Substitutions in a nanobody against a glycosyltransferase 2-like protein

The target was a glycosyltransferase 2-like domain-containing protein, possibly just one domain of it. All structures and binding effects here are a model's predictions, presumably reasonable but never measured.

Target sequence: MMRKEAVSLSDISFVIPTNRQKIYTINSIPKECEVIISHEKPLGKARNDGIYRATRRWIILCDDDIRFSENFLGLLRELADEHAIIGLEAYYPSPFVIGRLMMFTKSAWLRIGKFDERAHGDETEWCIRAVEKGYKIIRLSRDCVYHYPHKKVKPKTEFGNLLYLLRKHPKFPLYVLKLIITKMRDSSYNEEYEG

Starting nanobody: QVQLVESGGGSVQAGGSLRLSCAASGVTDGIYEMGWFRQAPGKQREFVAAILPRSGIAYYADSVKGRFTITRDNAKNTMYLQMDSLKPEDTAVYYCNARDLVYFSGGGDYWGQGTQVTVSS

Structure prediction before any mutation:
Amino acid sequence: MMRKEAVSLSDISFVIPTNRQKIYTINSIPKECEVIISHEKPLGKARNDGIYRATRRWIILCDDDIRFSENFLGLLRELADEHAIIGLEAYYPSPFVIGRLMMFTKSAWLRIGKFDERAHGDETEWCIRAVEKGYKIIRLSRDCVYHYPHKKVKPKTEFGNLLYLLRKHPKFPLYVLKLIITKMRDSSYNEEYEG
Amino acid sequence: QVQLVESGGGSVQAGGSLRLSCAASGVTDGIYEMGWFRQAPGKQREFVAAILPRSGIAYYADSVKGRFTITRDNAKNTMYLQMDSLKPEDTAVYYCNARDLVYFSGGGDYWGQGTQVTVSS
């Protein structure tokens, strides 16, 4: 019989890539948790820098404009699994998670490898490598955390990310193909933010 | 194979209550979350509520917090959504959802067929 150990707040490092001085996300992070801020550019480099500097077993990689409730942090700690990547579901039908919030162990990051050091699409590419190495994905509704509205990302950026993924993983299984087809067919799923 | 069947939808006046049920069959140990989504005509499907079967932890969209309560009867593999203080804005097709872990070769979401809820002024 296998049991999960409870995840203590003192075992968690929050990693926040940002180009801002004031960071809203910090206000809802428990004092027991380590907080690592990275100002590196591009985004993938900031993610790697922050994770490398983190000292705790569990990494919560998150954006600078969200708010955590005690209930939501409890949910993450309950679902924590060293063989899984937890995150928020994408805006379109996808087996993967978005970089707004992701939770994994530092040892998973070491085994999967670094994020590609680019501005967009690095988190999806990283998740592809994760599942190829046997990690599982746990997707949570985007509505389980509060986040501030942002301007919508242009369709050109989304197209470039899809091309990048196809070049990097040309023989990736059916899920990438489904993503491309769904994105091309269903404009009702083409939203980036609520605002 | 996971199958989800919703029931309990119907018409009610504003301020009224309805209780939705979702009977699940074929549920595997990989299902870590069950929940409800809704879709109004001309709108995108939106999250309503979710519950973790193992622990019973629940969470809600802001628009329904305090009015809706999600529960689960583990013995019957049935999930419920108690909807109180209903508003016309709650009018939608309500879908039961179950989430499995995603693997390299499988996993994903399971959906019911939906049940209509109509709230009139």

Residues are numbered sequentially along each chain, not by an antibody scheme. At the start, the binder's CDR2 lay against the target helix bearing Leu75, Glu78 and Leu79. CDR3 followed the target strand from Lys136 to Arg139, and its Arg99 formed a salt bridge with the target's Glu89. Tyr32 of CDR1 sat between helix and strand, while framework Phe47 rested on the target's Ser141 and Asp143.

The first candidate combined Ala58Ser in CDR2 with Tyr103Asp in CDR3. Ala58 had a backbone hydrogen bond to the target's Asn71, and Tyr103 only grazed the target's Lys136 and Tyr175. Predicted affinity rose, and this became the running best. Ser58 kept the backbone bond and Asp103 formed a salt bridge with Lys136, though the binder's Ser55 lost a hydrogen bond to the target's Glu78. The new charge pair was a plausible cause, but neither substitution was tested alone.

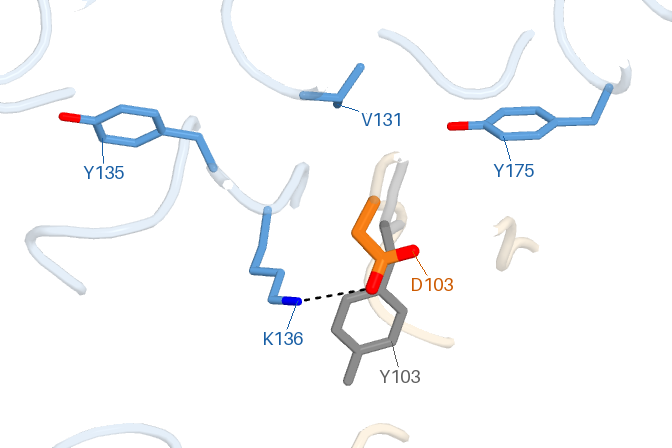
Tyr103Asp near target Val131, Tyr135, Lys136 and Tyr175, with the old side chain gray, the new one orange and target residues blue. These views use one predicted model apiece and draw its polar contacts as dashes; the discussion ignores those that don't recur across predictions.

Gly106Asp and Gly108Asn added side chains to CDR3 where the glycines had brushed the target's Tyr175 and Arg139, respectively. Predicted affinity was lower. The new residues remained marginal contacts, with Asp106 also skimming the target's Lys178. Elsewhere the binder's Phe104 reached target Phe96, but Tyr32 and Asp100 lost contacts with Arg139, and Asp103 sat less snugly against Lys136. The loop may have needed a glycine's flexibility to settle.

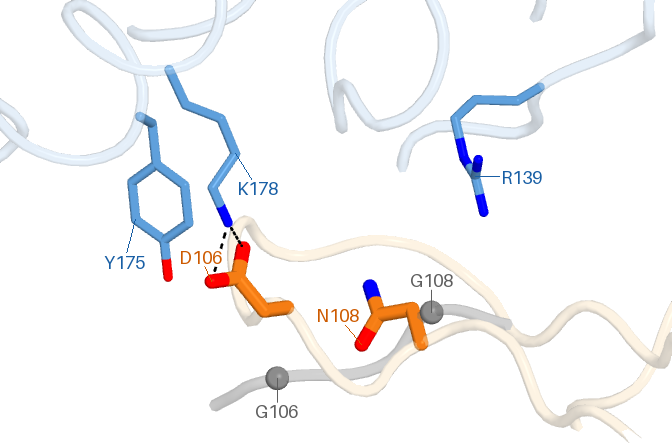
Gly106Asp and Gly108Asn near target Arg139, Tyr175 and Lys178, with the old binder laid onto the new pose.

Arg99Asn replaced the CDR3 arginine that paired with the target's Glu89 and hydrogen-bonded to the backbone of target Arg139, despite their shared positive charge. This candidate was far less likely to bind, by the model, which could not place it reliably. Short, neutral asparagine presumably could not span both partners.

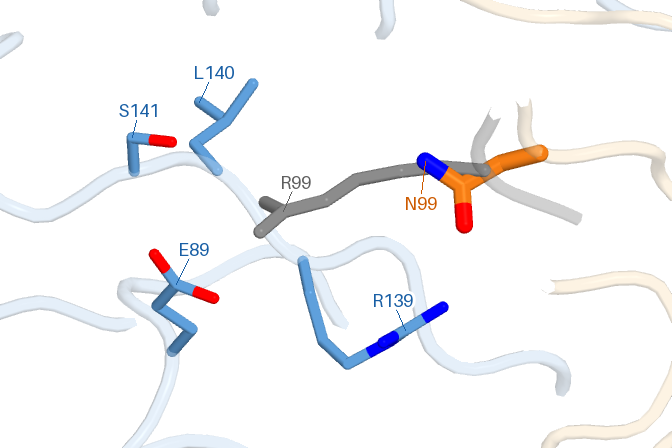
Arg99Asn laid onto the earlier design's pose, with target Glu89, Arg139, Leu140 and Ser141.

Arg99Met changed the same arginine, together with Gly108Glu at the glycine bordering the target's Arg139. Predicted affinity fell sharply, and no dependable complex emerged. Methionine has much of arginine's length but neither its charge nor its hydrogen-bond donors. That fitted a need for arginine's polar tip, although Glu108 could have contributed.

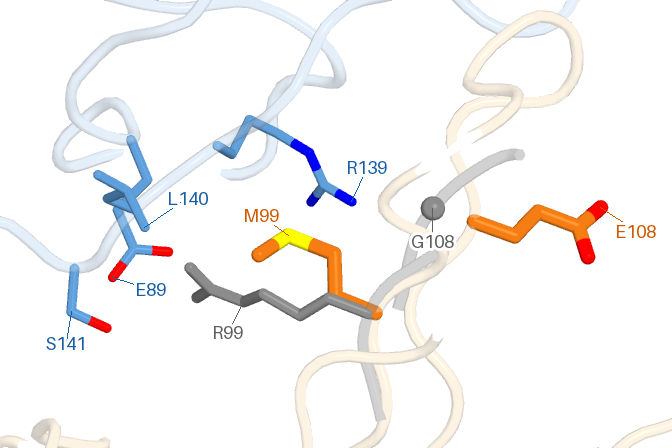
Arg99Met and Gly108Glu laid onto the earlier design's pose, with target Glu89, Arg139, Leu140 and Ser141.

In CDR2, Ser55Lys lengthened a residue that, in the running best, only lightly touched the target's Glu78. The result was expected to be a weaker binder. Yet Lys55 lay against Glu78 and formed a salt bridge with it, and the binder's Arg54 was no longer close to the similarly charged target Lys4. These contacts did not explain the loss.

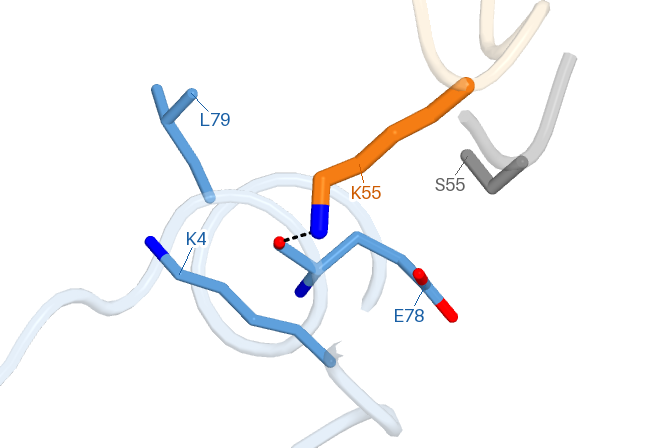
Ser55Lys with target Lys4, Glu78 and Leu79.

The next candidate paired Arg54Gln with Val102Pro. Arg54 in CDR2 had been near the target's Lys4, while Val102 in CDR3 nestled against target Pro95 and Ile137 and shared a backbone hydrogen bond with the latter. Predicted affinity was much lower, and the binding position became uncertain. Proline lacks an amide hydrogen and restricts the backbone, so it may have broken the pairing with the target strand, but its effect could not be separated from that of Gln54.

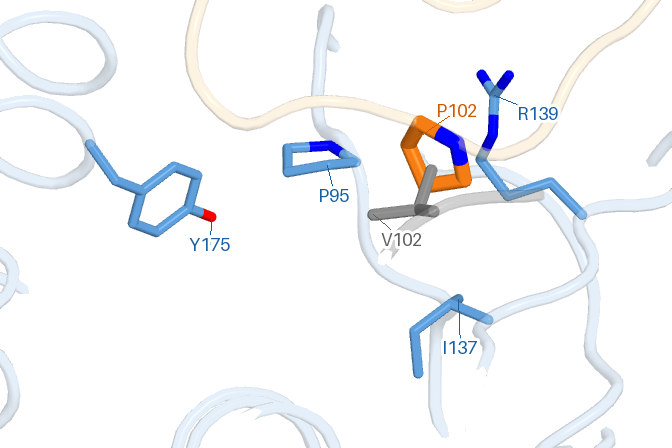
Val102Pro with target Pro95, Ile137, Arg139 and Tyr175.

Ile57Arg exchanged a hydrophobic CDR2 residue resting on the target's Leu75 for a charged one. By the model, this candidate was more likely to bind, and it became the running best. Arg57 lay along Gly74 and Leu75 of the target helix, hydrogen-bonded to Asn71 and formed a salt bridge with Glu78. The binder's Ser55 also regained its bond to Glu78. Arginine probably suited the site because its long stem preserved the packing while its tip reached polar neighbors.

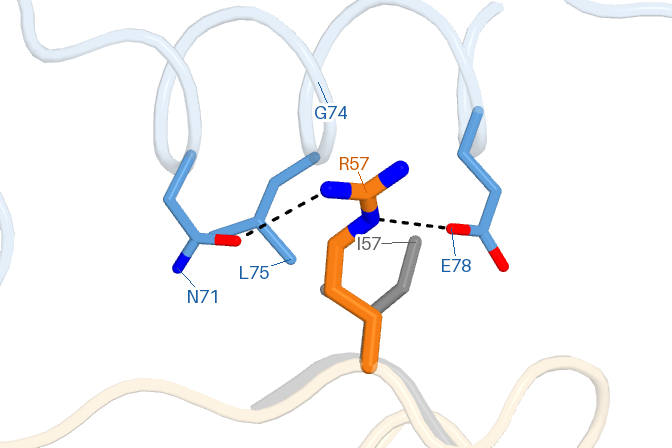
Ile57Arg with target Asn71, Gly74, Leu75 and Glu78.

Tyr59Ile altered the CDR2 residue whose ring covered the target's Leu75 and Cys144. Predicted affinity fell steeply, with no trustworthy placement of the binder. Isoleucine is hydrophobic but shorter and branched, which suggested that the patch needed the reach or flat face of a ring.

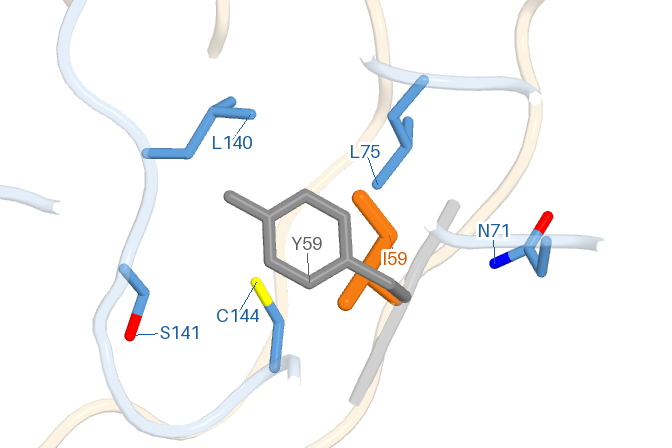
Tyr59Ile laid onto the earlier design's pose, with target Asn71, Leu75, Leu140, Ser141 and Cys144.

Val102Glu and Phe104Asp put acids into CDR3. Val102 had contacted the target's Pro95, Ile137 and Arg139, and Phe104 the target's Val131 and Glu132. This was expected to be a much weaker binder, and the model settled on no clear arrangement. Pressing charges against largely nonpolar surface was probably costly, and Glu132 might have repelled Asp104, though either substitution could have been responsible.

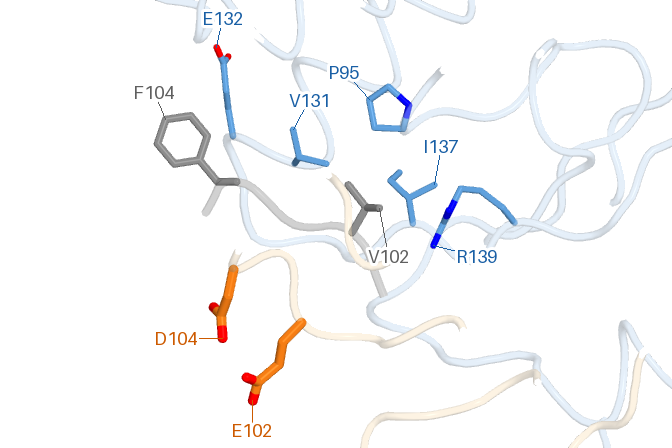
Val102Glu and Phe104Asp laid onto the earlier design's pose, with target Pro95, Val131, Glu132, Ile137 and Arg139.

Arg57Asp reversed the charge of the residue running along the target helix from Asn71 to Glu78. The candidate was much less likely to bind, by the model, and could not be docked with confidence. Aspartate would offer little packing against Leu75 and would face Glu78 with a repelling charge.

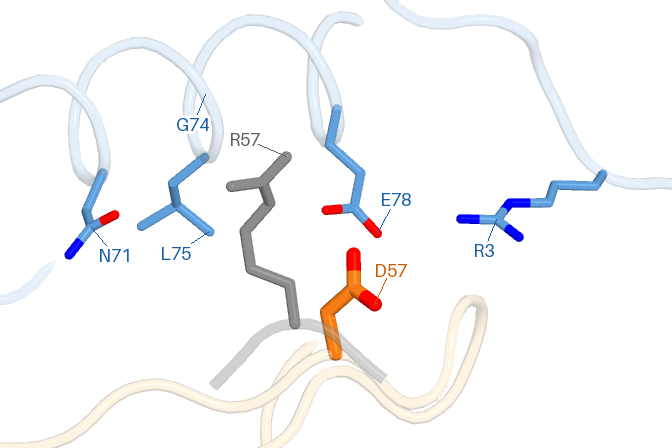
Arg57Asp with target Arg3, Asn71, Gly74, Leu75 and Glu78.

Leu101Val and Phe104Ile made two hydrophobic CDR3 residues smaller. Leu101 had rested on the target's Lys136 and Ile138, and Phe104 on its Val131 and Glu132. Predicted affinity was higher, making this the running best. Val101 kept the same partners, while Ile104 retained Val131 and traded Glu132 for the target's Phe172. A more nonpolar setting for Ile104 may have helped, as may the strand preference of valine, but their shares were unknown.

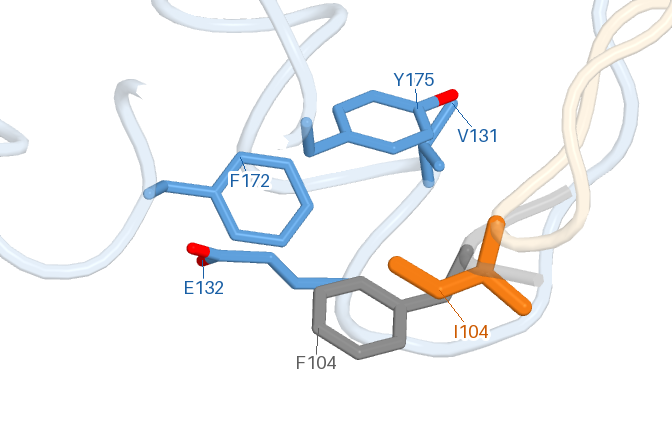
Phe104Ile with target Val131, Glu132, Phe172 and Tyr175.

Asp103Gly and Asp109Tyr removed two CDR3 acids. Asp103 had leaned on the target's Lys136, and Asp109 formed a salt bridge with target Arg139 while lying near the acidic target Glu89. Predicted affinity fell a long way. Gly103 hardly reached the target, and Tyr109 hydrogen-bonded to Glu89 and lay against Arg139 with no salt bridge. The binder's Tyr32, Phe47 and Leu52 also lost contacts. One or both acids may have helped seat the wider interface.

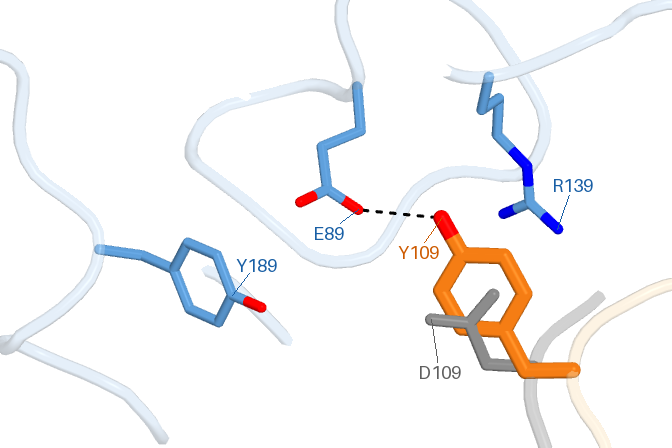
Asp109Tyr with target Glu89, Arg139 and Tyr189.

Arg57Asn came with Asp103Trp, changing the arginine on the target helix and the aspartate beside target Lys136. The model made this a far weaker expected binder. Asn57 hydrogen-bonded to the target's Glu78 but gave up the salt bridge and the contacts with Asn71, Gly74 and Leu75. Trp103, for all its size, only skirted target Val131 and Tyr135. Lost packing at either site could have accounted for the result.

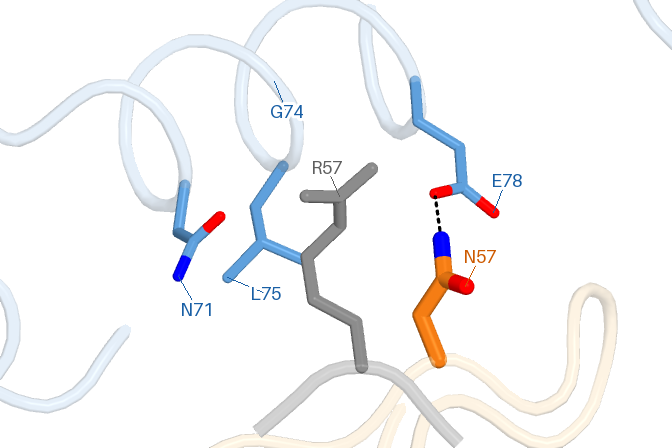
Arg57Asn with target Asn71, Gly74, Leu75 and Glu78.

Asp103Tyr restored the starting residue beside the target's Lys136, and Gly106Trp enlarged a glycine lightly touching target Tyr175 and Leu179. Predicted affinity was far lower. Tyr103 still met Lys136 and Trp106 settled against target Pro95 and Tyr175, but the binder's Asp100 lost its backbone hydrogen bond to target Arg139. That bond had also vanished in the earlier candidate lacking Gly106, hinting at a distorted loop, though losing the charge of Asp103 may have mattered too.

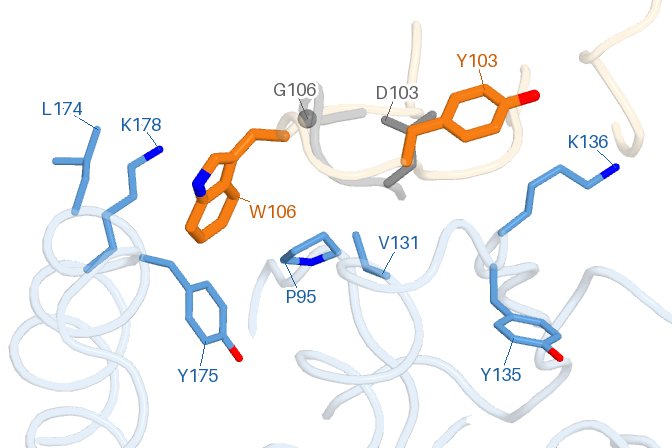
Asp103Tyr and Gly106Trp with target Pro95, Val131, Tyr135, Lys136, Leu174, Tyr175 and Lys178.

Ser55Ala and Ile104Met changed the serine bonded to the target's Glu78 and the isoleucine against its Val131 and Phe172. By the model, binding was much less likely. Ala55 could not make the hydrogen bond, and the binder's Leu52 also lost contact with Glu78. Met104 kept Val131 but left Phe172 for target Glu132 and Tyr175. Either change might have loosened the fit.

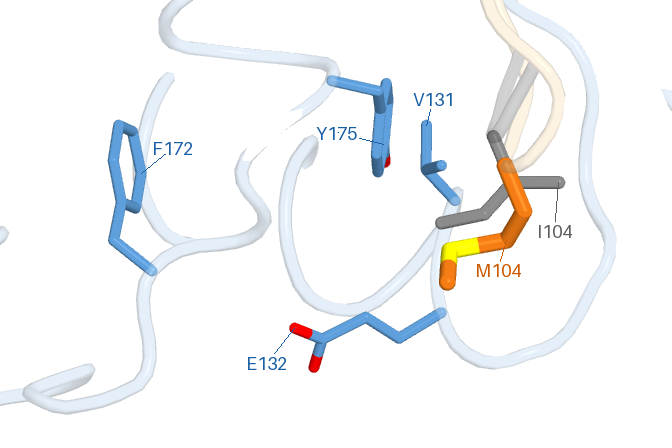
Ile104Met with target Val131, Glu132, Phe172 and Tyr175.

Ser105Asn changed a CDR3 residue with no consistent target contact. Predicted affinity was essentially unchanged, and the running best was kept. Asn105 found no lasting partner either, although the neighboring Ile104 lost contact with the target's Phe172. The side chain at 105 probably faced solvent.

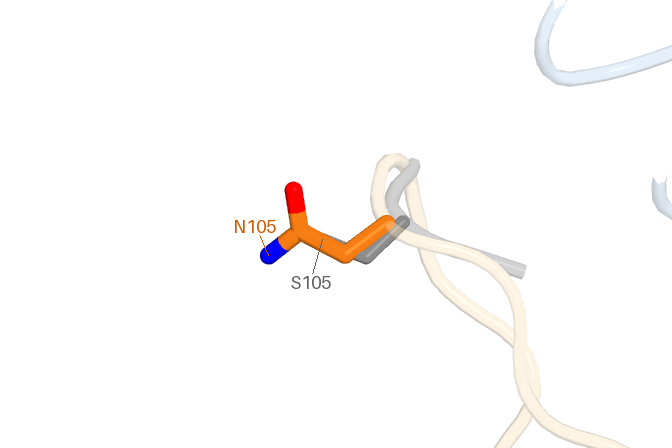
Ser105Asn, with no target residue close enough to be drawn.

The best design overall carried Ile57Arg, Ala58Ser, Leu101Val, Tyr103Asp and Phe104Ile. Its predicted affinity was far higher than that of the start, and its interface was modelled with confidence.

Final nanobody: QVQLVESGGGSVQAGGSLRLSCAASGVTDGIYEMGWFRQAPGKQREFVAAILPRSGRSYYADSVKGRFTITRDNAKNTMYLQMDSLKPEDTAVYYCNARDVVDISGGGDYWGQGTQVTVSS

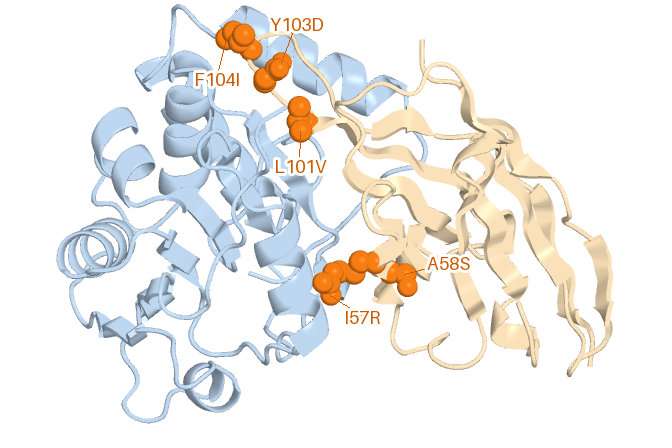
The final complex, with the target pale blue, the binder pale orange and side chains that differ from the start as orange spheres.

The predictions favored a binder that held both the target's helix and its adjacent strand, with Tyr32 bridging them. On the helix, they favored a long, positive arginine at binder position 57, an aromatic ring at 59 over target Leu75 and Cys144, and a small serine at 55 beside target Glu78. Along the strand, the clearest preference was for Arg99, reaching the target's Glu89 and the backbone of Arg139. Evidence from paired substitutions also supported compact hydrophobic residues at binder positions 101, 102 and 104, aspartates at 103 and 109 facing target Lys136 and Arg139, and glycines at 106 and 108.

The predictions argued against removing Arg99, an acid at 57, isoleucine at 59 and lysine at 55. Less certainly, they disfavored proline at 102, acids at 102 or 104, and bulk in place of the CDR3 glycines. An added salt bridge or a larger contact surface did not by itself raise predicted affinity.